Target: DUF1853 domain-containing protein, from Christiangramia: MQLEDQFYGFCETPSILTDRVLNEYISFNFPQPKEQFNLSQAQDEVLHPRNSVLGKRMESFFQMAVNQSEEYDLLSSNIQILSDKRTIGELDFLVYDKIRKKPLHVELVYKLYIYIPEFSDEIDRWVGPNRKDSYSEKLAKLQEHQFPLLFKPETNEYLYKLRLKPEDIEQHLCFKAKLFIPEGIRPKDEGIINMDCISGFWYSHEQFLNKNWEDNLFYSPRKQDWSCDPKHNADWMDYDSINAQIKLLFEKEKAPLIWMKSGNEIRSFFVVWW

Starting binder, a 65-residue minibinder: MTPIEQLQEVAEAIKGAREALSSIAYSGKVSGETAEEIEDVISKLRFVLLDVYKLILKLKAEEAQ

Structure prediction before any mutation:
Amino acid sequence: MQLEDQFYGFCETPSILTDRVLNEYISFNFPQPKEQFNLSQAQDEVLHPRNSVLGKRMESFFQMAVNQSEEYDLLSSNIQILSDKRTIGELDFLVYDKIRKKPLHVELVYKLYIYIPEFSDEIDRWVGPNRKDSYSEKLAKLQEHQFPLLFKPETNEYLYKLRLKPEDIEQHLCFKAKLFIPEGIRPKDEGIINMDCISGFWYSHEQFLNKNWEDNLFYSPRKQDWSCDPKHNADWMDYDSINAQIKLLFEKEKAPLIWMKSGNEIRSFFVVWW
Amino acid sequence: MTPIEQLQEVAEAIKGAREALSSIAYSGKVSGETAEEIEDVISKLRFVLLDVYKLILKLKAEEAQ
């Protein structure tokens, strides 16, 4: 998978947000990427060692999309807010909307969630494949910490240097997601998530072992490639090979994303260790 | 109270504990490192909560035969 496959996959990932969830926040109007990808400029920024973490890599892709856009100028990124030399939080981006002539505070989230129907509330059913985070917990953190950080006194000093007032800044959320459901169960369409984000299935290890896969080919992309369209993948392996990789990842408590090829069709799913 | 009703109360207590921990983590009164440790506890309680919900579903299935 190439860097431009990761970038365009990021750009094409839909927003999970719906009007029902966006009470006080505005969904960021993500700019359409240009067709000409500048590899040399992108390599210096994206391949930085800090970008081994998926979220940090996506932040670099966000900057690339904003910087090449006609609609926006990037004012600042990854803004550490300090109190007495201790970090109290980080603002993701300050962006200028050139069309509306408005400064924006944009928070970026890029997540893959699986649906666990045993939770009672629909919003709580979206959980990370390794059970480290959830959609509802991320929304709570955004509401209670990330967005209020703009208005903290410690932030005013930084904004003053940019000649910005917090009351003039619109707060936008860019929450891109890929969602995975169990077979035979669909989420209720209650406007909690954007259904266009549903990208495939997930299985327990037992469920994966009990299915008949013998005629299919498989690949487990590295996290750097999780945004990519699987059509760009050229490396495929048989069931015994992918099953061996899954078992090794499970020893480390890591749930893989799997791409499966069946004839000309490609499907995506997670297999979980729990 | 039935066992199902008792487990539902346990689930609500766990949800309350997770909310209280979230309030501490985002209060502005703890370091970023401590907030992350609290977030890990919140995450562990999500697993416990899931197990309680599975028990509730199991008991409901047993009553329905």

The complexes and the binding outcomes below are all computed, judged from predicted structures and how favorable their interfaces looked; nothing was measured.

## Trial 1: Ile42→Arg, Leu50→Met

Benchmarked against the parent sequence, here the starting binder, the Ile42→Arg, Leu50→Met variant was predicted to rank far lower for binding. Both positions are on the binder's helix 2. Ile42 had packed against the target's Glu137, and Leu50 against Ile116 and Phe119 in a target loop. With both mutations in place, the binder could no longer be placed reliably on the target. The trial cannot say which change did the damage. The parent sequence stayed as it was.

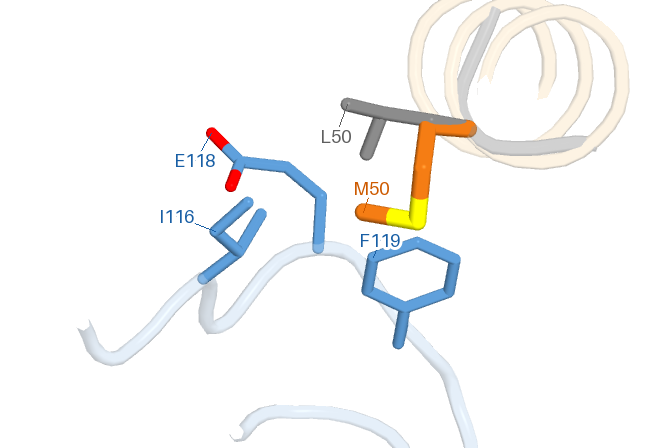
Leu50→Met laid onto the earlier design's pose, with the old side chain in gray, the new one in orange and the target's Ile116, Glu118 and Phe119 in blue. Only one of the repeated predictions is pictured each time, with dashes for its possible hydrogen bonds; the discussion ignores those that don't recur across predictions.

## Trial 2: Glu39→Asp, Arg46→Leu

Once Glu39→Asp and Arg46→Leu were introduced together, the modelled interaction between binder and target weakened greatly. On helix 2, Glu39 had formed a salt bridge with the target's Lys141. Arg46 had done several jobs: a salt bridge with Glu137, an H-bond to the backbone of Arg131, and packing against Phe119, Asp133 and Ser134. No dependable pose remained. Leucine can neither pair with an acid nor form a side-chain H-bond, which probably contributed, though the pair was not separated. Neither mutation was kept.

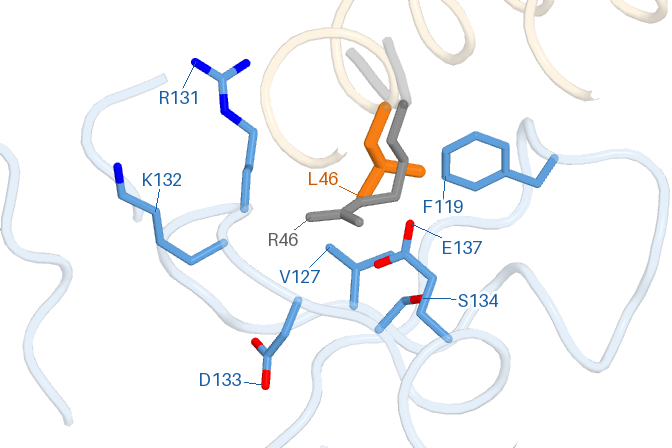
Arg46→Leu beside the target's Phe119, Val127, Arg131, Lys132, Asp133, Ser134 and Glu137.

## Trial 3: Arg18→Lys

Tagged Arg18→Lys, the binder was now predicted to bind the target far more readily. Arg18 sits on helix 1, where it formed a salt bridge with Glu137 on a target helix. Lys18 formed the same salt bridge. Both side chains are positively charged, so either suits an acidic partner, and the listed contacts do not explain why the predicted gain was so large. Lys18 was carried forward into the parent sequence.

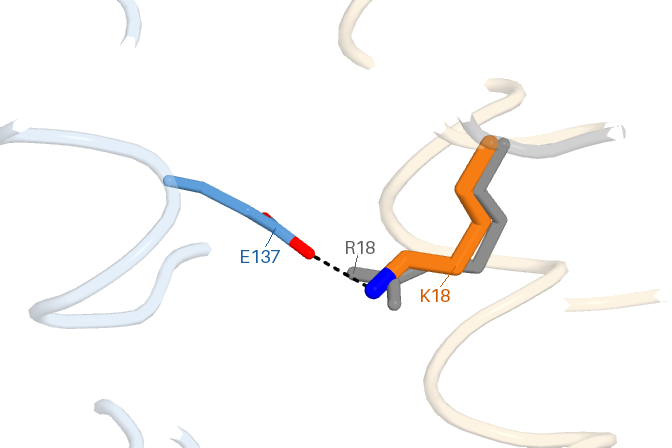
Arg18→Lys beside the target's Glu137.

## Trial 4: Lys15→Glu

Entry: Lys15→Glu, binder against the target, a large predicted regression from the parent sequence. Lys15, on helix 1, had formed a salt bridge with Asp121 in a target loop. The mutation replaced its positive charge with a negative one, and the binder lost any reliable placement. Repulsion between Glu15 and Asp121 is the likely reason. Lys15 was retained.

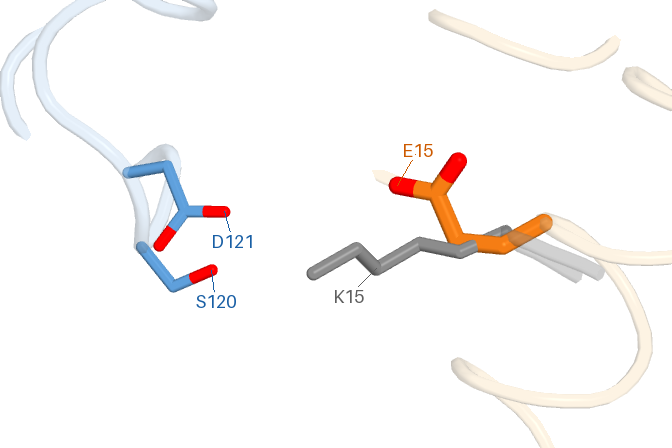
Lys15→Glu beside the target's Ser120 and Asp121.

## Trial 5: Lys54→Phe

Under Lys54→Phe, the predicted affinity of the binder moved sharply downward. Lys54 lies toward the far end of helix 2, where it packed against the target's Glu118. Phenylalanine is large and greasy and carries no charge, and with it the pose could not be trusted. It probably suits the surroundings of an acidic residue less well than lysine does. The parent sequence kept Lys54.

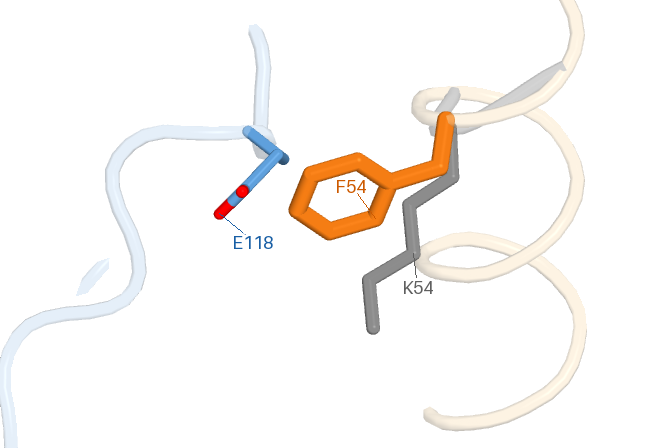
Lys54→Phe laid onto the earlier design's pose, beside the target's Glu118.

## Trial 6: Phe47→Asp

The Phe47→Asp variant was predicted to gain affinity for the target, by a plain margin. On helix 2, Phe47 had packed against Arg131 in a target loop. Asp47 still packed there and added a salt bridge with the same arginine. The likely reason is simple: a negative side chain answers the positive charge on Arg131, which a phenylalanine cannot. Asp47 joined Lys18 in the parent sequence.

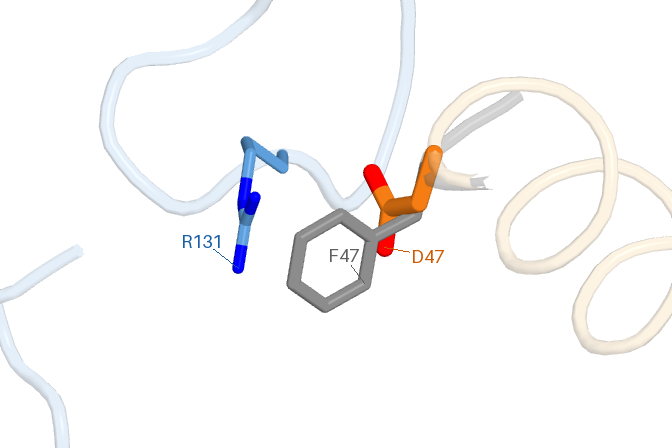
Phe47→Asp beside the target's Arg131.

## Trial 7: Asp47→Gln, Leu57→Ala

Benchmarked against the parent sequence, the Asp47→Gln, Leu57→Ala variant was predicted to rank lower for binding. Gln47 still packed against the target's Arg131 and formed an H-bond to its backbone, but the salt bridge was gone. Further along helix 2, Leu57 had packed against Glu118, whereas Ala57 made no steady contact. Two gains elsewhere, Glu39 packing against Lys141 and Ser43 forming an H-bond to the backbone of Lys132, did not make up for this. Lost charge pairing and lost bulk may both have mattered; the trial does not separate them. Asp47 and Leu57 stayed.

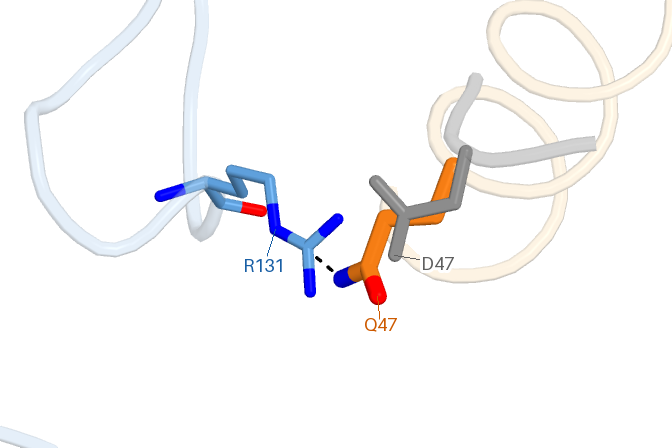
Asp47→Gln beside the target's Arg131.

## Trial 8: Lys15→Gly

Once Lys15→Gly was introduced, the predicted interaction between binder and target weakened. Lys15 had formed its salt bridge with the target's Asp121 from helix 1. Glycine has no side chain to reach across, and position 15 was left without steady contact. The loss of the charge pair probably accounts for the result, although glycine also tends to loosen helices. Lys15 was retained.

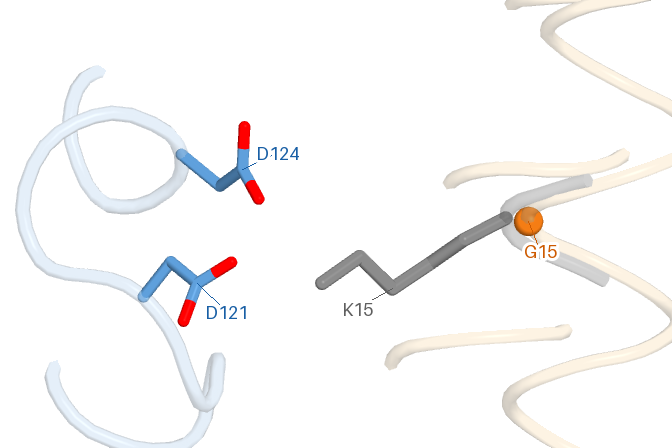
Lys15→Gly beside the target's Asp121 and Asp124.

## Trial 9: Tyr53→Gln

Tagged Tyr53→Gln, the binder was predicted to bind the target about as before. Tyr53, on helix 2, had packed against Glu118, Phe119 and Ser120 in a target loop. Gln53 gave up that packing and formed an H-bond to Ser120 instead, while Asp47 no longer packed against Arg131. The new polar contact may have roughly offset the lost packing, which suggests that an aromatic ring is not essential here. With no predicted advantage, the mutation was not carried forward.

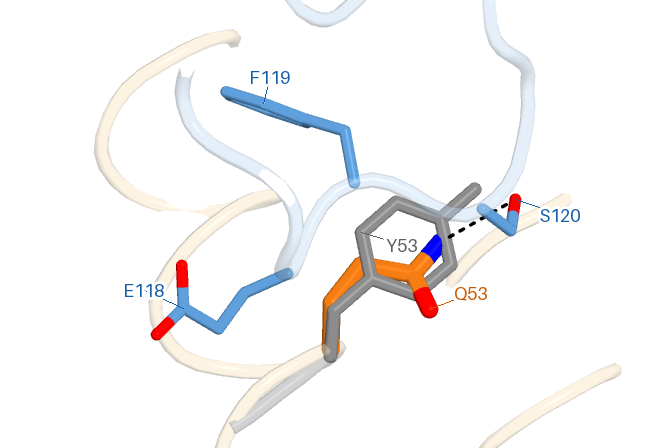
Tyr53→Gln beside the target's Glu118, Phe119 and Ser120.

## Trial 10: Tyr26→Glu, Asp47→Ala

Entry: Tyr26→Glu with Asp47→Ala, binder against the target, a large predicted regression from the parent sequence. On helix 1, Tyr26 had packed against the target's Lys141, Glu144 and His145; Glu26 kept only Lys141 and His145. On helix 2, Ala47 lost the salt bridge with Arg131 and made little contact with it. Ser22 also lost its H-bond to Glu144, and Ile42 and Arg46 stopped packing against Glu137. New contacts from Ser43 and Arg46 to Lys132 did not compensate. Alanine's lack of charge probably hurt, but the share owed to each mutation is unknown. Both were dropped.

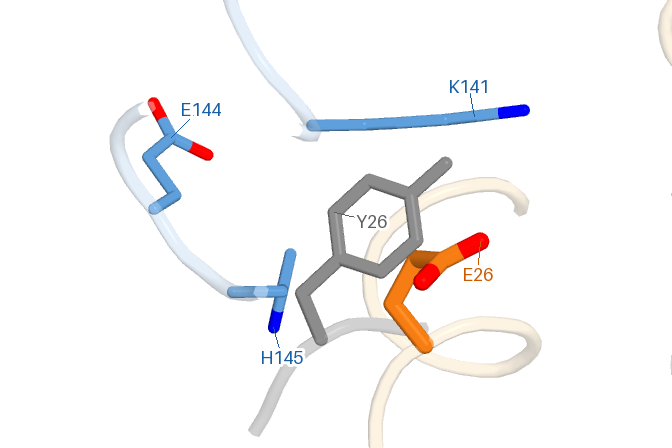
Tyr26→Glu beside the target's Lys141, Glu144 and His145.

## Trial 11: Tyr53→Lys

Under Tyr53→Lys, the predicted affinity of the binder moved far downward. Tyr53 had packed against the target's Glu118, Phe119 and Ser120. With lysine there, no convincing pose was found. This is hard to explain from the contacts, since a positive charge near Glu118 might have been expected to help. Polarity alone does not account for it either, as glutamine was tolerated at the same position. The parent sequence kept Tyr53.

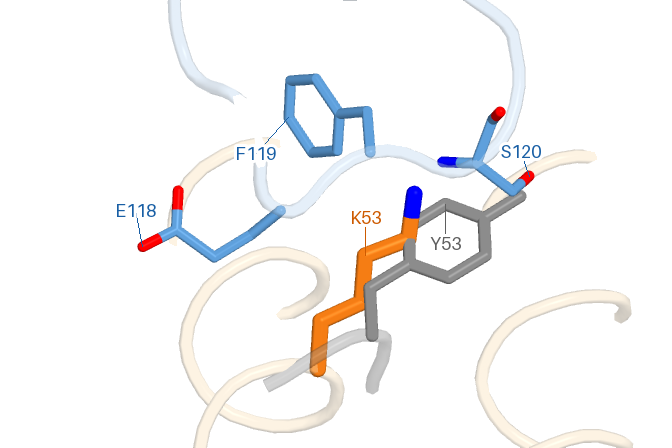
Tyr53→Lys beside the target's Glu118, Phe119 and Ser120.

## Trial 12: Asp47→Glu, Leu49→Glu

The Asp47→Glu, Leu49→Glu variant was predicted to lose a great deal of affinity for the target. Both positions are on helix 2. Glu47 still packed against the target's Arg131, but the salt bridge seen with Asp47 was absent, even though the charge was the same. Glu49 still packed against Phe119, as Leu49 had. Lys15 gained a salt bridge with Asp124, to no overall benefit. A charged side chain is probably a poorer partner for Phe119 than a greasy one, though the two mutations were tried only together. Neither was kept.

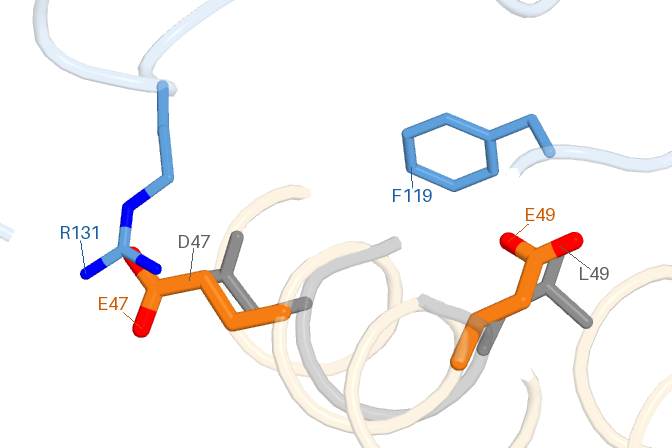
Asp47→Glu and Leu49→Glu beside the target's Phe119 and Arg131.

## Trial 13: Lys18→Tyr, Tyr26→Trp

Benchmarked against the parent sequence, the Lys18→Tyr, Tyr26→Trp variant was predicted to rank far lower for binding. On helix 1, Tyr18 lost the salt bridge with the target's Glu137 and hardly contacted it. Trp26 packed against Ala140, Lys141 and His145, and the binder's backbone at that position formed an H-bond to His145, but contact with Glu144 was lost. Ser22 lost its H-bond to Glu144, and Ile42 its packing against Glu137. Lys15 gained a salt bridge with Asp124, and Ser43 exchanged the backbone of Arg131 for that of Lys132. The missing positive charge at position 18 is a likely contributor, not a proven one. The parent sequence was unchanged.

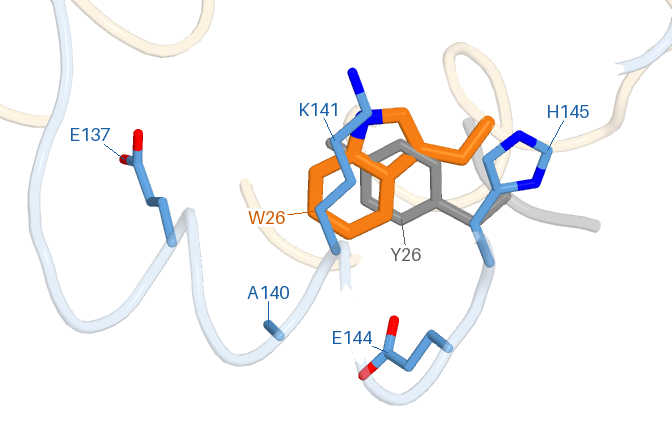
Tyr26→Trp beside the target's Glu137, Ala140, Lys141, Glu144 and His145.

## Trial 14: Leu50→Trp

Once Leu50→Trp was introduced, the predicted interaction between binder and target weakened greatly. Leu50, on helix 2, had packed against the target's Ile116 and Phe119. Tryptophan is also hydrophobic, yet the binder no longer settled into a reliable pose. Its much larger side chain may simply not fit where leucine did. Leu50 was retained.

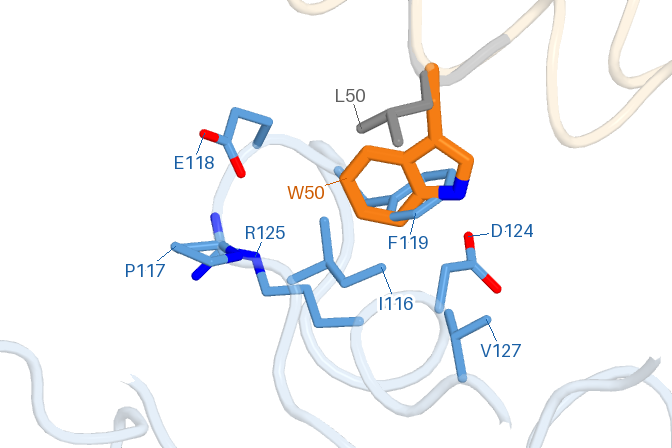
Leu50→Trp laid onto the earlier design's pose, beside the target's Ile116, Pro117, Glu118, Phe119, Asp124, Arg125 and Val127.

## Trial 15: Tyr26→His

Tagged Tyr26→His, the binder was predicted to bind the target less readily. His26 kept the packing of Tyr26 against the target's Lys141, Glu144 and His145 and even added an H-bond to Glu144. Elsewhere, Ser43 moved its H-bond from the backbone of Arg131 to that of Lys132. These contacts do not explain the loss, though histidine's smaller ring may fill the site less well. Tyr26 stayed.

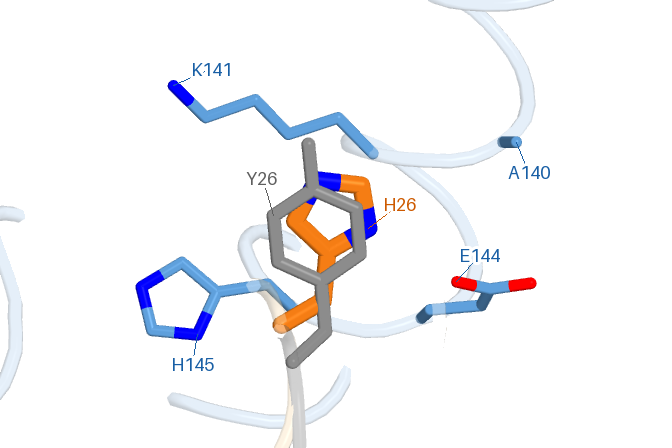
Tyr26→His beside the target's Ala140, Lys141, Glu144 and His145.

## Trial 16: Leu50→Asp

Entry: Leu50→Asp, binder against the target, a large predicted regression from the parent sequence. Leu50 had offered a greasy surface to the target's Ile116 and Phe119. Aspartate is smaller and negatively charged, and no credible pose survived the change. A charge set against hydrophobic neighbors is the probable cause. The parent sequence kept Leu50.

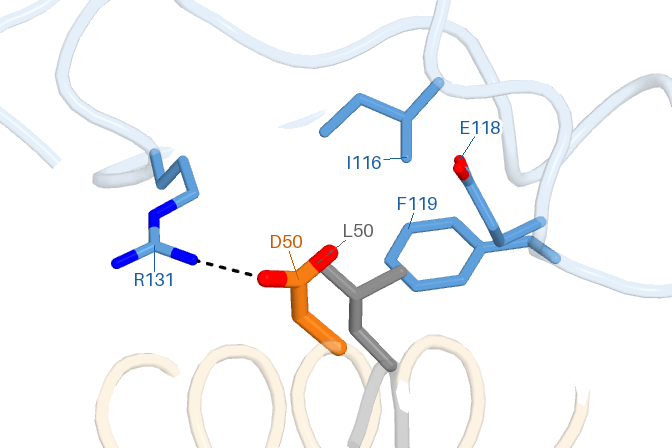
Leu50→Asp beside the target's Ile116, Glu118, Phe119 and Arg131.

## Trial 17: Arg46→Gln, Leu50→Ile

Under Arg46→Gln with Leu50→Ile, the predicted affinity of the binder moved far downward. In the parent sequence, Arg46 formed a salt bridge with the target's Glu137 and an H-bond to the backbone of Arg131, and packed against Phe119, Val127, Asp133 and Glu137. Leu50 packed against Ile116 and Phe119. The double variant had no trustworthy pose. Glutamine is polar but uncharged, so it could not replace the salt bridge; whether Leu50→Ile also did harm is unresolved. Neither mutation was kept.

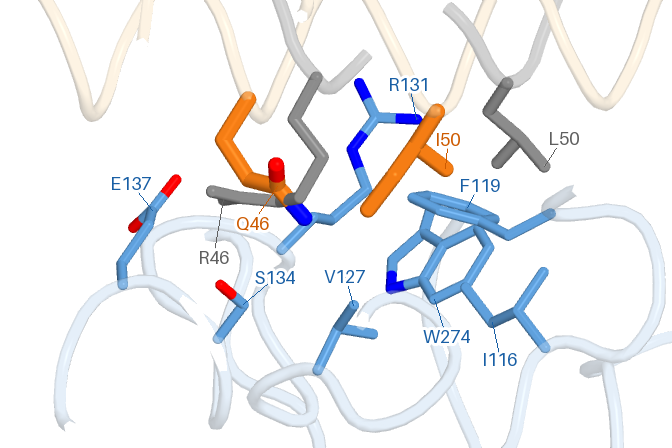
Arg46→Gln and Leu50→Ile beside the target's Ile116, Phe119, Val127, Arg131, Ser134, Glu137 and Trp274.

## Trial 18: Glu19→Lys, Tyr53→Asp

The Glu19→Lys, Tyr53→Asp variant was predicted to gain affinity for the target, by a plain margin. On helix 1, Glu19 had made no steady contact, while Lys19 formed a salt bridge with the target's Glu144. On helix 2, Asp53 packed against Phe119 and Ser120 and formed H-bonds to both the side chain and the backbone of Ser120. Lys15 added a salt bridge with Asp124, and Lys18 packed against Glu137.

There were costs: Ser22 lost its H-bond to Glu144, Tyr26 its packing there, and Glu39 its salt bridge with Lys141. Glu12 also came close to Asp121, which has the same charge. The new charge pairing and H-bonds probably outweighed these losses, but the credit cannot be divided between the two mutations. Both were carried forward.

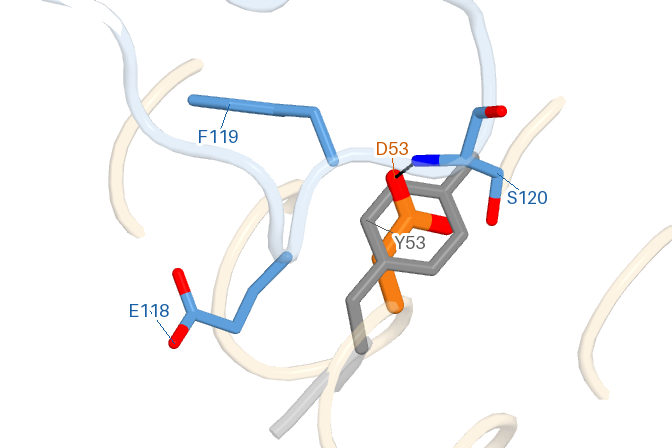
Tyr53→Asp beside the target's Glu118, Phe119 and Ser120.

## The final design

The overall best was the variant from trial 18, carrying Arg18→Lys, Glu19→Lys, Phe47→Asp and Tyr53→Asp. It was predicted to bind far better than the starting binder.

Final binder: MTPIEQLQEVAEAIKGAKKALSSIAYSGKVSGETAEEIEDVISKLRDVLLDVDKLILKLKAEEAQ

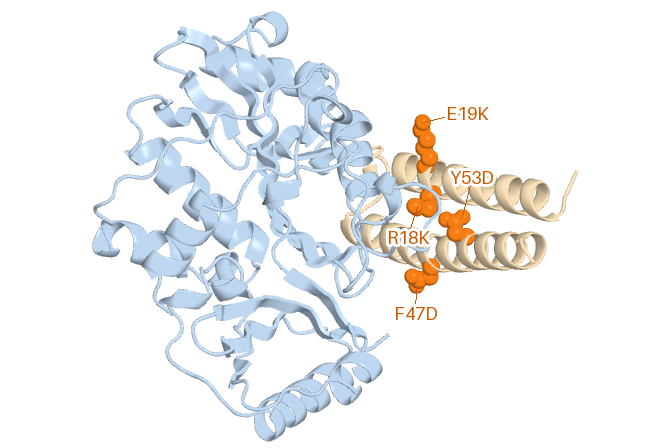
The whole final complex, with the target in pale blue, the binder in pale orange and the side chains that differ from the start as orange spheres.

## What this target wants from a binder

The predictions favor a helix 1 that presents positive charge to the target's acidic residues. Position 15 wants lysine, facing Asp121 and Asp124: glycine was worse and glutamate far worse. Position 18 also favors lysine, facing Glu137. Lysine at 19 can reach Glu144, but it was tested only alongside Tyr53→Asp. At 26, tyrosine remains the best choice tried; histidine alone was worse, while glutamate and tryptophan failed only in pairs.

On helix 2, position 50 wants leucine against Ile116 and Phe119. Tryptophan and aspartate each failed there alone, so both excess bulk and charge are best avoided. Arginine at 46 appears important for its contacts with Glu137 and the Arg131 backbone, though both replacements came with a second mutation. Aspartate at 47 pairs with Arg131 and improved on phenylalanine; glutamine, alanine and glutamate did no better in combined trials. Position 53 tolerates glutamine and accepts aspartate near Ser120, but lysine should be avoided. Lysine at 54 is favored over phenylalanine beside Glu118. Keeping leucine at 49 and 57 is sensible, but their replacements were never tested alone.

The broad lesson is to match charge with opposite charge around the rim of the contact, and to keep the patch around Ile116 and Phe119 greasy and modest in size.